Target: Putative transport protein PBPRA2144, RCK C-terminal domain, from Photobacterium profundum: KEAEEFEVQNGHKKQNLHTLNVAIRNPNLNGLQLKDVPALAEGDIVCSRLKRGEKLHVPRPDTRIETNDLLHLVGAKHALEKARLVIGE
Starting design, a nanobody, with both chains numbered sequentially as shown: QVQLVESGGGLVQAGGSLRLSCAASGIYAPINEAAWYRQDPGKQRALVARISRGGSTNYDDSVKGRFTISRDNAKNTVHLQMNSLKPEDTAVYYCNANWKVLNGDYWGQGTQVTVSS

Co-folded model of the target and the binder:
Amino acid sequence: KEAEEFEVQNGHKKQNLHTLNVAIRNPNLNGLQLKDVPALAEGDIVCSRLKRGEKLHVPRPDTRIETNDLLHLVGAKHALEKARLVIGE
Amino acid sequence: QVQLVESGGGLVQAGGSLRLSCAASGIYAPINEAAWYRQDPGKQRALVARISRGGSTNYDDSVKGRFTISRDNAKNTVHLQMNSLKPEDTAVYYCNANWKVLNGDYWGQGTQVTVSS
Repeated sequence: KEAEEFEVQNGHKKQNLHTLNVAIRNPNLNGLQLKDVPALAEGDIVCSRLKRGEKLHVPRPDTRIETNDLLHLVGAKHALEKARLVIGE
Repeated sequence: QVQLVESGGGLVQAGGSLRLSCAASGIYAPINEAAWYRQDPGKQRALVARISRGGSTNYDDSVKGRFTISRDNAKNTVHLQMNSLKPEDTAVYYCNANWKVLNGDYWGQGTQVTVSS
């Protein structure tokens, strides 16, 4: 349930987007498809990558997540903070 | 990086039907607005149909009643059902979409539709 937050350089000239790497620690999310994860449904957050073990995967709506997967999320800071509370606690 | 991939184009006789599909890849986030454009030989791209996040649609007059744009939010795809096709519908068709979080619009590489008389 570890989450990391770091600043993405994009706002001055492009967009004010942030990134967050969130590990799946909520066992109720194990086995869900990304499209069914409520935190992602609003469209306020992009999932750009999924890391499982040492492998990096390109996400799809039907990608199933597993406990300890690391999701790379992009969005506004407040949206990422809300998503972290649900996903990785 | 985001990619839009069109499919469903091809050769069809006048009066026939085709269904075009567009899927986003490279990231996961629900598509916001989407549209289909076409480029006639020797002309600029022109809007064919547009669909909002909520499902509201808008069509060019030349295709009203024959074409239907739709979306499948569960699959994160957009479609163009083309009925009663005419030779003048021959064109490269392009998917266009955007996302709430990302700036600008994204385009597919196009799919050829050819309608023979």
Every structure here, and the direction of every change in binding, came from computation; nothing was confirmed by measurement.

### Mutant 1: L to T at position 102

The first swap was L to T at position 102, in CDR3 of the binder, and the mutant was predicted to bind far worse than the starting design, which was the incumbent here. L102 had rested against V46, a strand residue of the target. With T102 the model no longer settled on a trustworthy placement, so there are no new contacts to compare. Threonine is smaller and more polar than leucine, so a likely reason is that it offered V46 too little greasy surface. The incumbent kept L102.

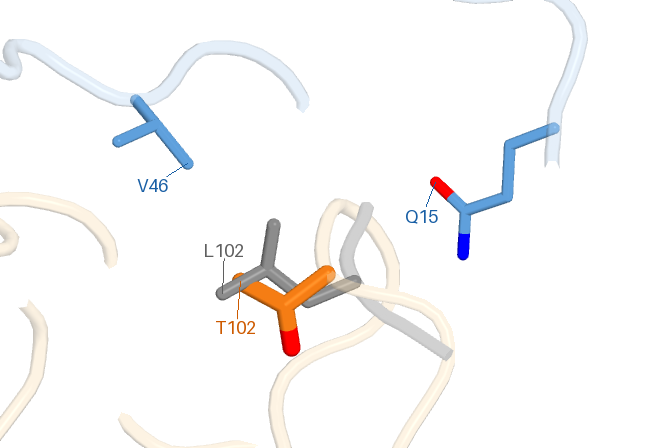
L to T at position 102, laid onto the earlier design's pose, with the old side chain in gray, the new one in orange and target residues Q15 and V46 in blue. The close-ups each come from a single predicted structure, whose polar contacts are dashed; the description keeps to bonds found in a majority of the models.

### Mutant 2: I to Y at position 27

The next swap, I to Y at position 27 in CDR1, ranked far lower than the incumbent. I27 had sat against the target's V46 and S48, two neighbors on the same strand. Y27 gave no placement that could be relied on. Tyrosine is larger than isoleucine and carries a polar hydroxyl, and the space beside V46 and S48 may not have had room for it. I27 stayed.

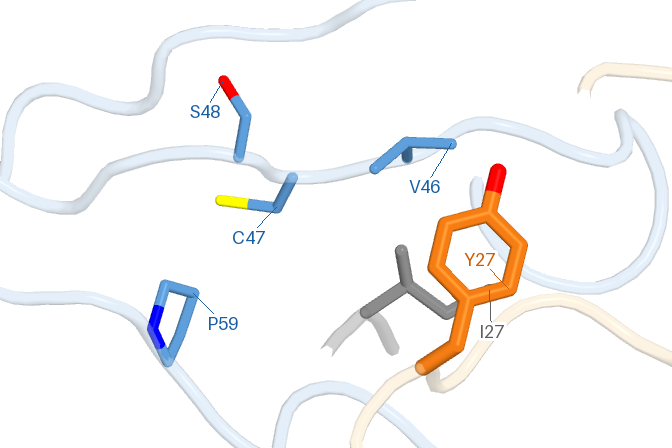
I to Y at position 27, shown with target residues V46, C47, S48 and P59.

### Mutant 3: R to Y at position 53

R to Y at position 53, in CDR2, was predicted to bind much more weakly than the incumbent. The side chain of R53 had made a hydrogen bond to the backbone of the target's A41. Once it was Y53, the predicted complex lost its definition and no replacement contact could be read. Tyrosine can also form hydrogen bonds, so that ability alone was apparently not enough; the loss of arginine's long, positively charged side chain is the likelier cause. The incumbent was unchanged.

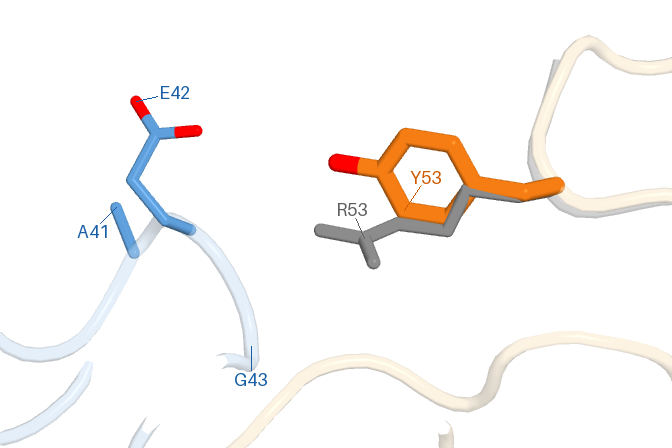
R to Y at position 53, laid onto the earlier design's pose, with target residues A41, E42 and G43.

### Mutant 4: K to Y at position 100

Here the swap was K to Y at position 100, in CDR3, and the mutant ranked far below the incumbent. K100 had been one of the binder's busiest residues. Its side chain formed a hydrogen bond to the backbone of the target's E42 and a salt bridge with D44, and it also lay against G43. With Y100 the modelled interface could not be placed with confidence. Tyrosine has no positive charge to pair with the negative D44, which probably accounts for much of the predicted loss. K100 was retained.

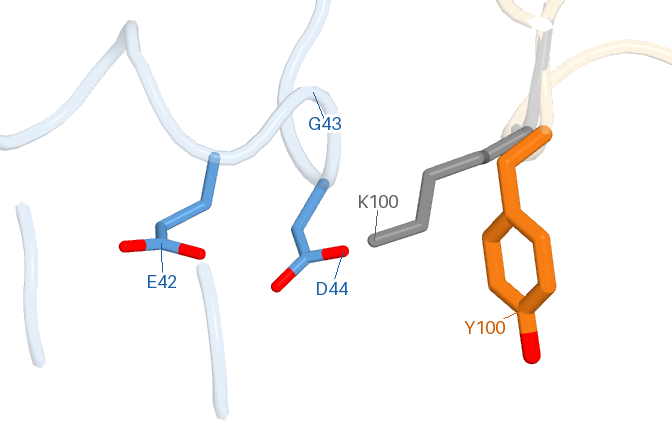
K to Y at position 100, laid onto the earlier design's pose, with target residues E42, G43 and D44.

### Mutant 5: K to R at position 100

The same position was then given another residue, K to R at position 100, and this mutant ranked level with the incumbent. R100 kept both polar contacts of the lysine, the hydrogen bond to the backbone of the target's E42 and the salt bridge with D44. Only the contact with G43 dropped out. Since both side chains are long and positively charged, the charge seems to be what this spot requires, with either residue able to supply it. With no predicted gain to justify the change, K100 was carried forward.

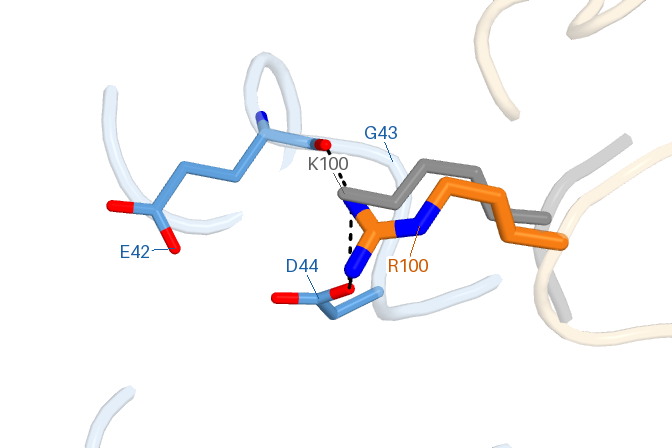
K to R at position 100, with target residues E42, G43 and D44.

### Mutant 6: R to Q at position 53

R to Q at position 53 returned to CDR2, and the mutant was predicted to bind far worse than the incumbent. The contact at stake was again the hydrogen bond from the side chain of R53 to the backbone of the target's A41. Glutamine is polar and can form hydrogen bonds, yet Q53 left the model without a dependable arrangement. It is shorter than arginine and uncharged, so reach, charge or both may matter here. R53 remained in the incumbent.

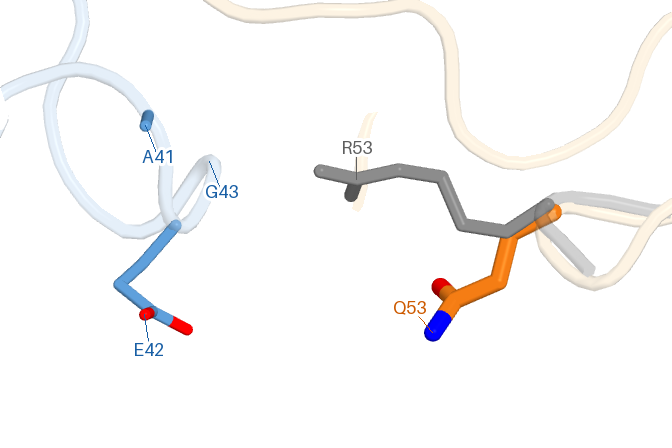
R to Q at position 53, laid onto the earlier design's pose, with target residues A41, E42 and G43.

### Mutant 7: A to V at position 29

A to V at position 29, in CDR1, is a small change on paper, but the mutant ranked far lower than the incumbent. A29 had touched the target's V46, the strand residue that I27 and L102 also contacted. V29 is just as greasy and only modestly larger, yet the predicted complex became too uncertain to interpret. Because the polarity hardly changed, the added bulk is the natural suspect, which would mean a tight fit around this residue. The incumbent kept A29.

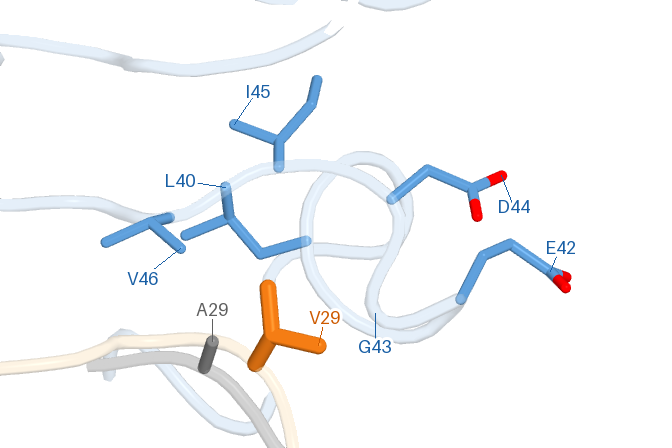
A to V at position 29, laid onto the earlier design's pose, with target residues L40, E42, G43, D44, I45 and V46.

### Mutant 8: P to Y at position 30

Next to it in CDR1, P to Y at position 30 was predicted to bind much more weakly than the incumbent. P30 had lain against the target's A41 and G43, two small residues. No reliable pose emerged with Y30, so its own contacts are unknown. Tyrosine is far bulkier than proline, and it may have been too large to sit close to that part of the target. P30 stayed in place.

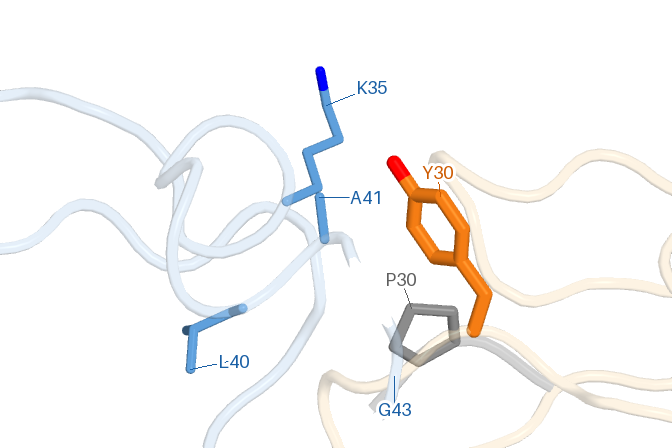
P to Y at position 30, laid onto the earlier design's pose, with target residues K35, L40, A41 and G43.

### Mutant 9: V to Q at position 101

V to Q at position 101, in CDR3, ranked far below the incumbent. V101 had been in contact with the target's L17 and D44, one greasy residue and one charged one. With Q101 the model could not commit to a binding arrangement. Glutamine is both longer and more polar than valine, and either trait could have been at fault; this mutant alone cannot separate them. V101 was kept for the time being.

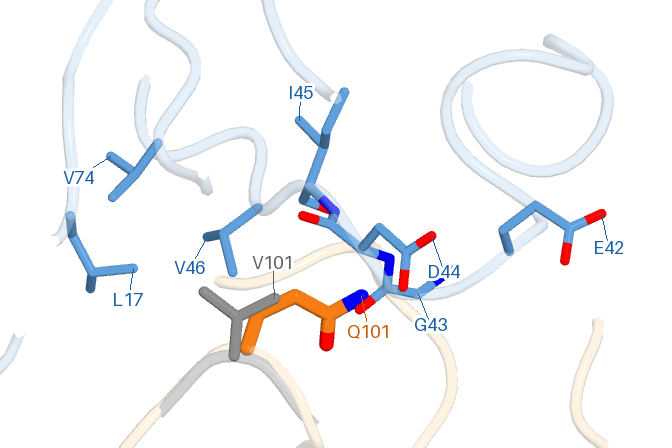
V to Q at position 101, laid onto the earlier design's pose, with target residues L17, E42, G43, D44, I45, V46 and V74.

### Mutant 10: Y to V at position 106

Y to V at position 106, near the end of CDR3, was predicted to bind better than the incumbent. Neither Y106 nor V106 made a lasting contact with the target, so any benefit had to be indirect. Elsewhere, the side chain of R53 gained a hydrogen bond to the backbone of the target's E42, while Y28 lost its contact with R60 and P30 lost its contact with A41. These shifts are mixed, and they do not clearly explain the higher rank. V106 was carried forward as part of the new incumbent.

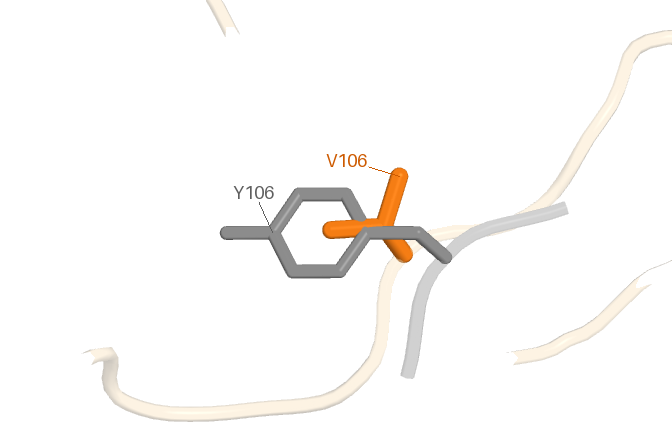
Y to V at position 106, where no target residue is close enough to be drawn.

### Mutant 11: G to P at position 26

With V106 in place, G to P at position 26 in CDR1 was predicted to bind far worse than the incumbent. The backbone of G26 had made a hydrogen bond to the target's R49. P26 yielded no pose worth trusting. Proline lacks the backbone N–H that glycine has and is much more rigid, so the swap may have upset the loop, the hydrogen bond or both. G26 was retained.

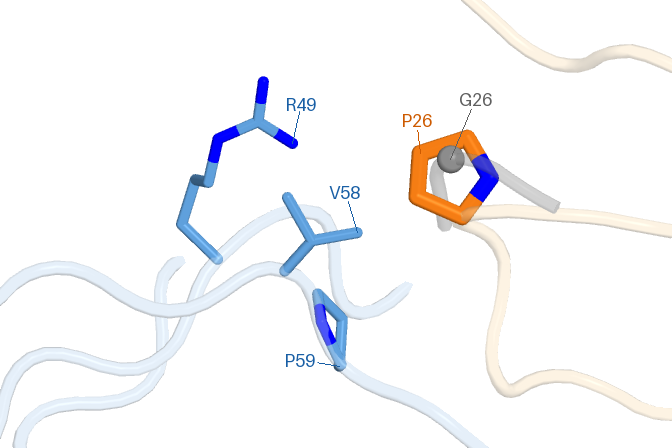
G to P at position 26, laid onto the earlier design's pose, with target residues R49, V58 and P59.

### Mutant 12: Y to A at position 28

Y to A at position 28, in CDR1, ranked far lower than the incumbent. Y28 had covered a broad patch of the target, touching L34, K35, L40, P59 and P61, and its backbone was hydrogen-bonded to the backbone of C47. After the swap to A28 the predicted interface fell apart. Alanine keeps a backbone but has almost no side chain, so the loss of the large aromatic surface is the probable reason. The incumbent held on to Y28.

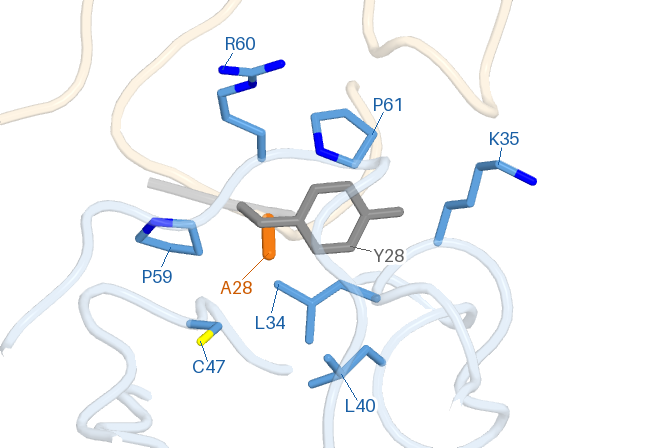
Y to A at position 28, laid onto the earlier design's pose, with target residues L34, K35, L40, C47, P59, R60 and P61.

### Mutant 13: V to A at position 101

At position 101 the swap was now V to A, and the mutant was predicted to bind more tightly than the incumbent. In that incumbent V101 had touched the target's D44, V46 and G75. A101 kept D44, exchanged the other two for I45, and gained a hydrogen bond between its own backbone and that of G43. The smaller side chain may have let CDR3 sit closer to the target, which would fit the added backbone bond. A101 joined V106 in the new incumbent.

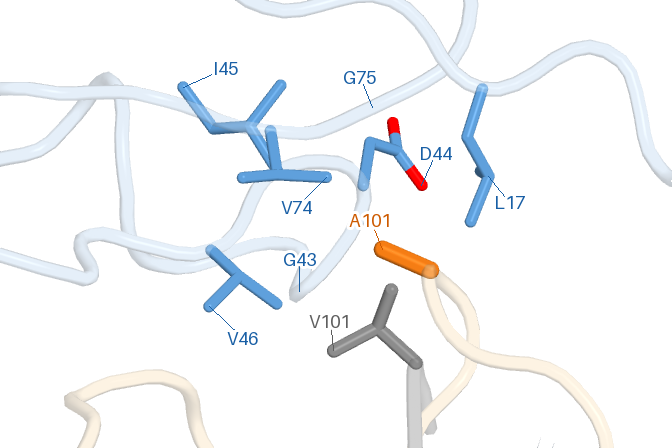
V to A at position 101, with target residues L17, G43, D44, I45, V46, V74 and G75.

### Mutant 14: K to S at position 100

K to S at position 100 was predicted to bind much more weakly than the incumbent. K100 still held its hydrogen bond to the backbone of the target's E42, its salt bridge with D44 and its contact with G43. S100 produced no convincing complex. Serine is polar, but it is short and uncharged, so it could not replace the salt bridge. That agrees with the earlier mutants here: arginine held level, while tyrosine ranked far lower. K100 stayed.

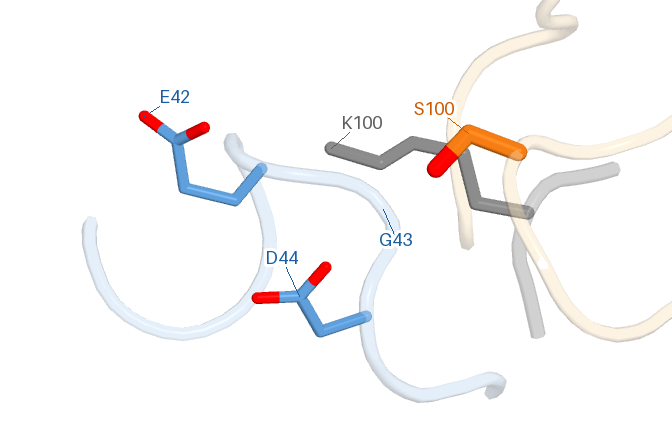
K to S at position 100, laid onto the earlier design's pose, with target residues E42, G43 and D44.

### Mutant 15: Y to F at position 28

Y to F at position 28 removed a single hydroxyl, and the mutant ranked far below the incumbent. Y28 was touching the target's L34, K35, L40, P59, R60 and P61, with its backbone bonded to that of C47. F28 kept the aromatic ring, but the model could not place the complex confidently. The hydroxyl therefore seems to matter, although the listed contacts show no hydrogen bond from it and do not explain so large a predicted drop. Y28 was kept.

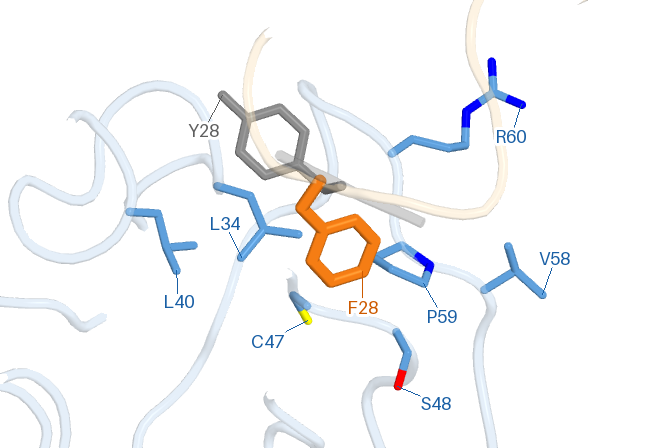
Y to F at position 28, laid onto the earlier design's pose, with target residues L34, L40, C47, S48, V58, P59 and R60.

### Mutant 16: A to Y at position 29

A to Y at position 29 was predicted to bind far worse than the incumbent. A29 had again been resting against the target's V46, and Y29 left that contact without any dependable successor. Tyrosine is much larger than alanine. Since valine had also ranked far lower here, a limit on size is the simplest reading of both mutants. The incumbent still carried A29.

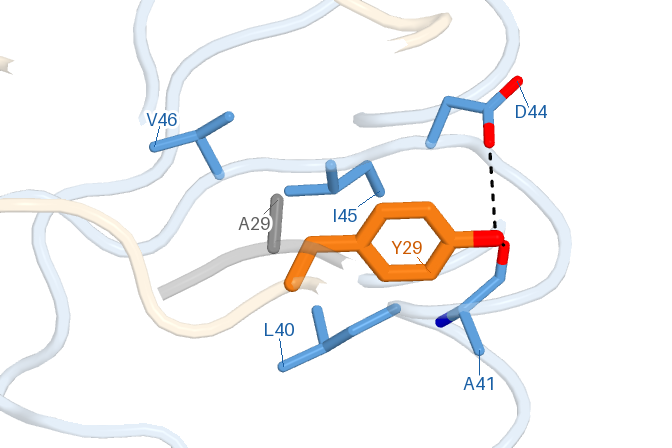
A to Y at position 29, with target residues L40, A41, D44, I45 and V46.

### Mutant 17: G to I at position 104

G to I at position 104, in CDR3, ranked lower than the incumbent, a plain drop but not a collapse. G104 had only grazed the target's V8 and Q9. I104 made a firmer contact with V8, and the complex could still be modelled. More greasy contact did not bring better predicted binding, and the contacts do not show why; a cost to the flexibility of the loop is possible. G104 was retained.

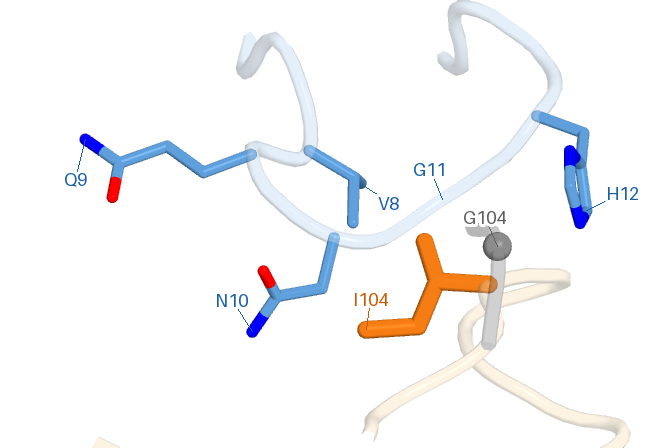
G to I at position 104, with target residues V8, Q9, N10, G11 and H12.

### Mutant 18: R to L at position 53

R to L at position 53 was predicted to bind much more weakly than the incumbent. By this stage the side chain of R53 was hydrogen-bonded to the backbone of both A41 and E42 on the target. L53 gave no usable pose. Leucine has neither charge nor any hydrogen-bonding group in its side chain, so it could not have kept either bond. R53 remained.

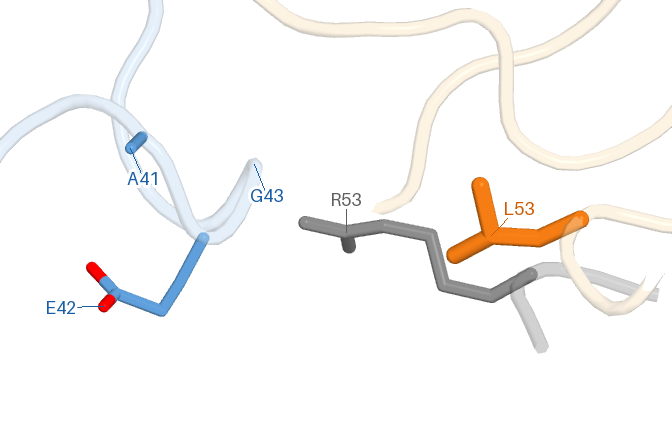
R to L at position 53, with target residues A41, E42 and G43.

### Where the design ended

The overall best was the incumbent carrying two swaps, Y to V at position 106 and V to A at position 101. It ranked far better than the starting design, and its predicted interface is held with moderate confidence.

Final design: QVQLVESGGGLVQAGGSLRLSCAASGIYAPINEAAWYRQDPGKQRALVARISRGGSTNYDDSVKGRFTISRDNAKNTVHLQMNSLKPEDTAVYYCNANWKALNGDVWGQGTQVTVSS

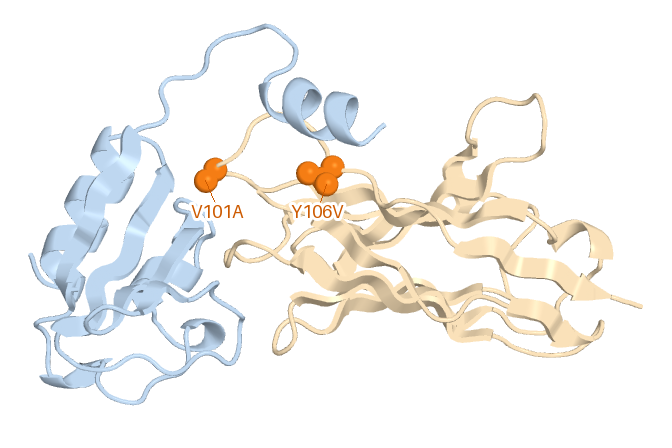
The whole final complex, with the target in pale blue, the binder in pale orange and the side chains that differ from the start as orange spheres.

### What this target seems to want

The predictions favor a binder that reads the target's 41 to 48 stretch closely. Position 100 wants a long, positive side chain facing D44: lysine and arginine ranked level, while tyrosine and serine fell far behind. Position 53 favors arginine, bonded to the backbone of A41 and E42; tyrosine, glutamine and leucine all ranked far lower.

Around V46 the predictions favor small or greasy residues of the right size: alanine at 29, isoleucine at 27 and leucine at 102. Bulk at 29 is best avoided, as is tyrosine at 27 or threonine at 102. Tyrosine at 28 appears to need both its ring and its hydroxyl, though the role of the hydroxyl is unexplained. Glycine at 26 and proline at 30 were each favored over the one alternative tried.

At 101, alanine was favored over valine, and glutamine ranked far below valine. Glycine at 104 was favored over isoleucine, a reminder that extra contact is not always a predicted gain. Valine at 106 was favored over tyrosine without touching the target, so that lesson is the least certain to carry over to another binder.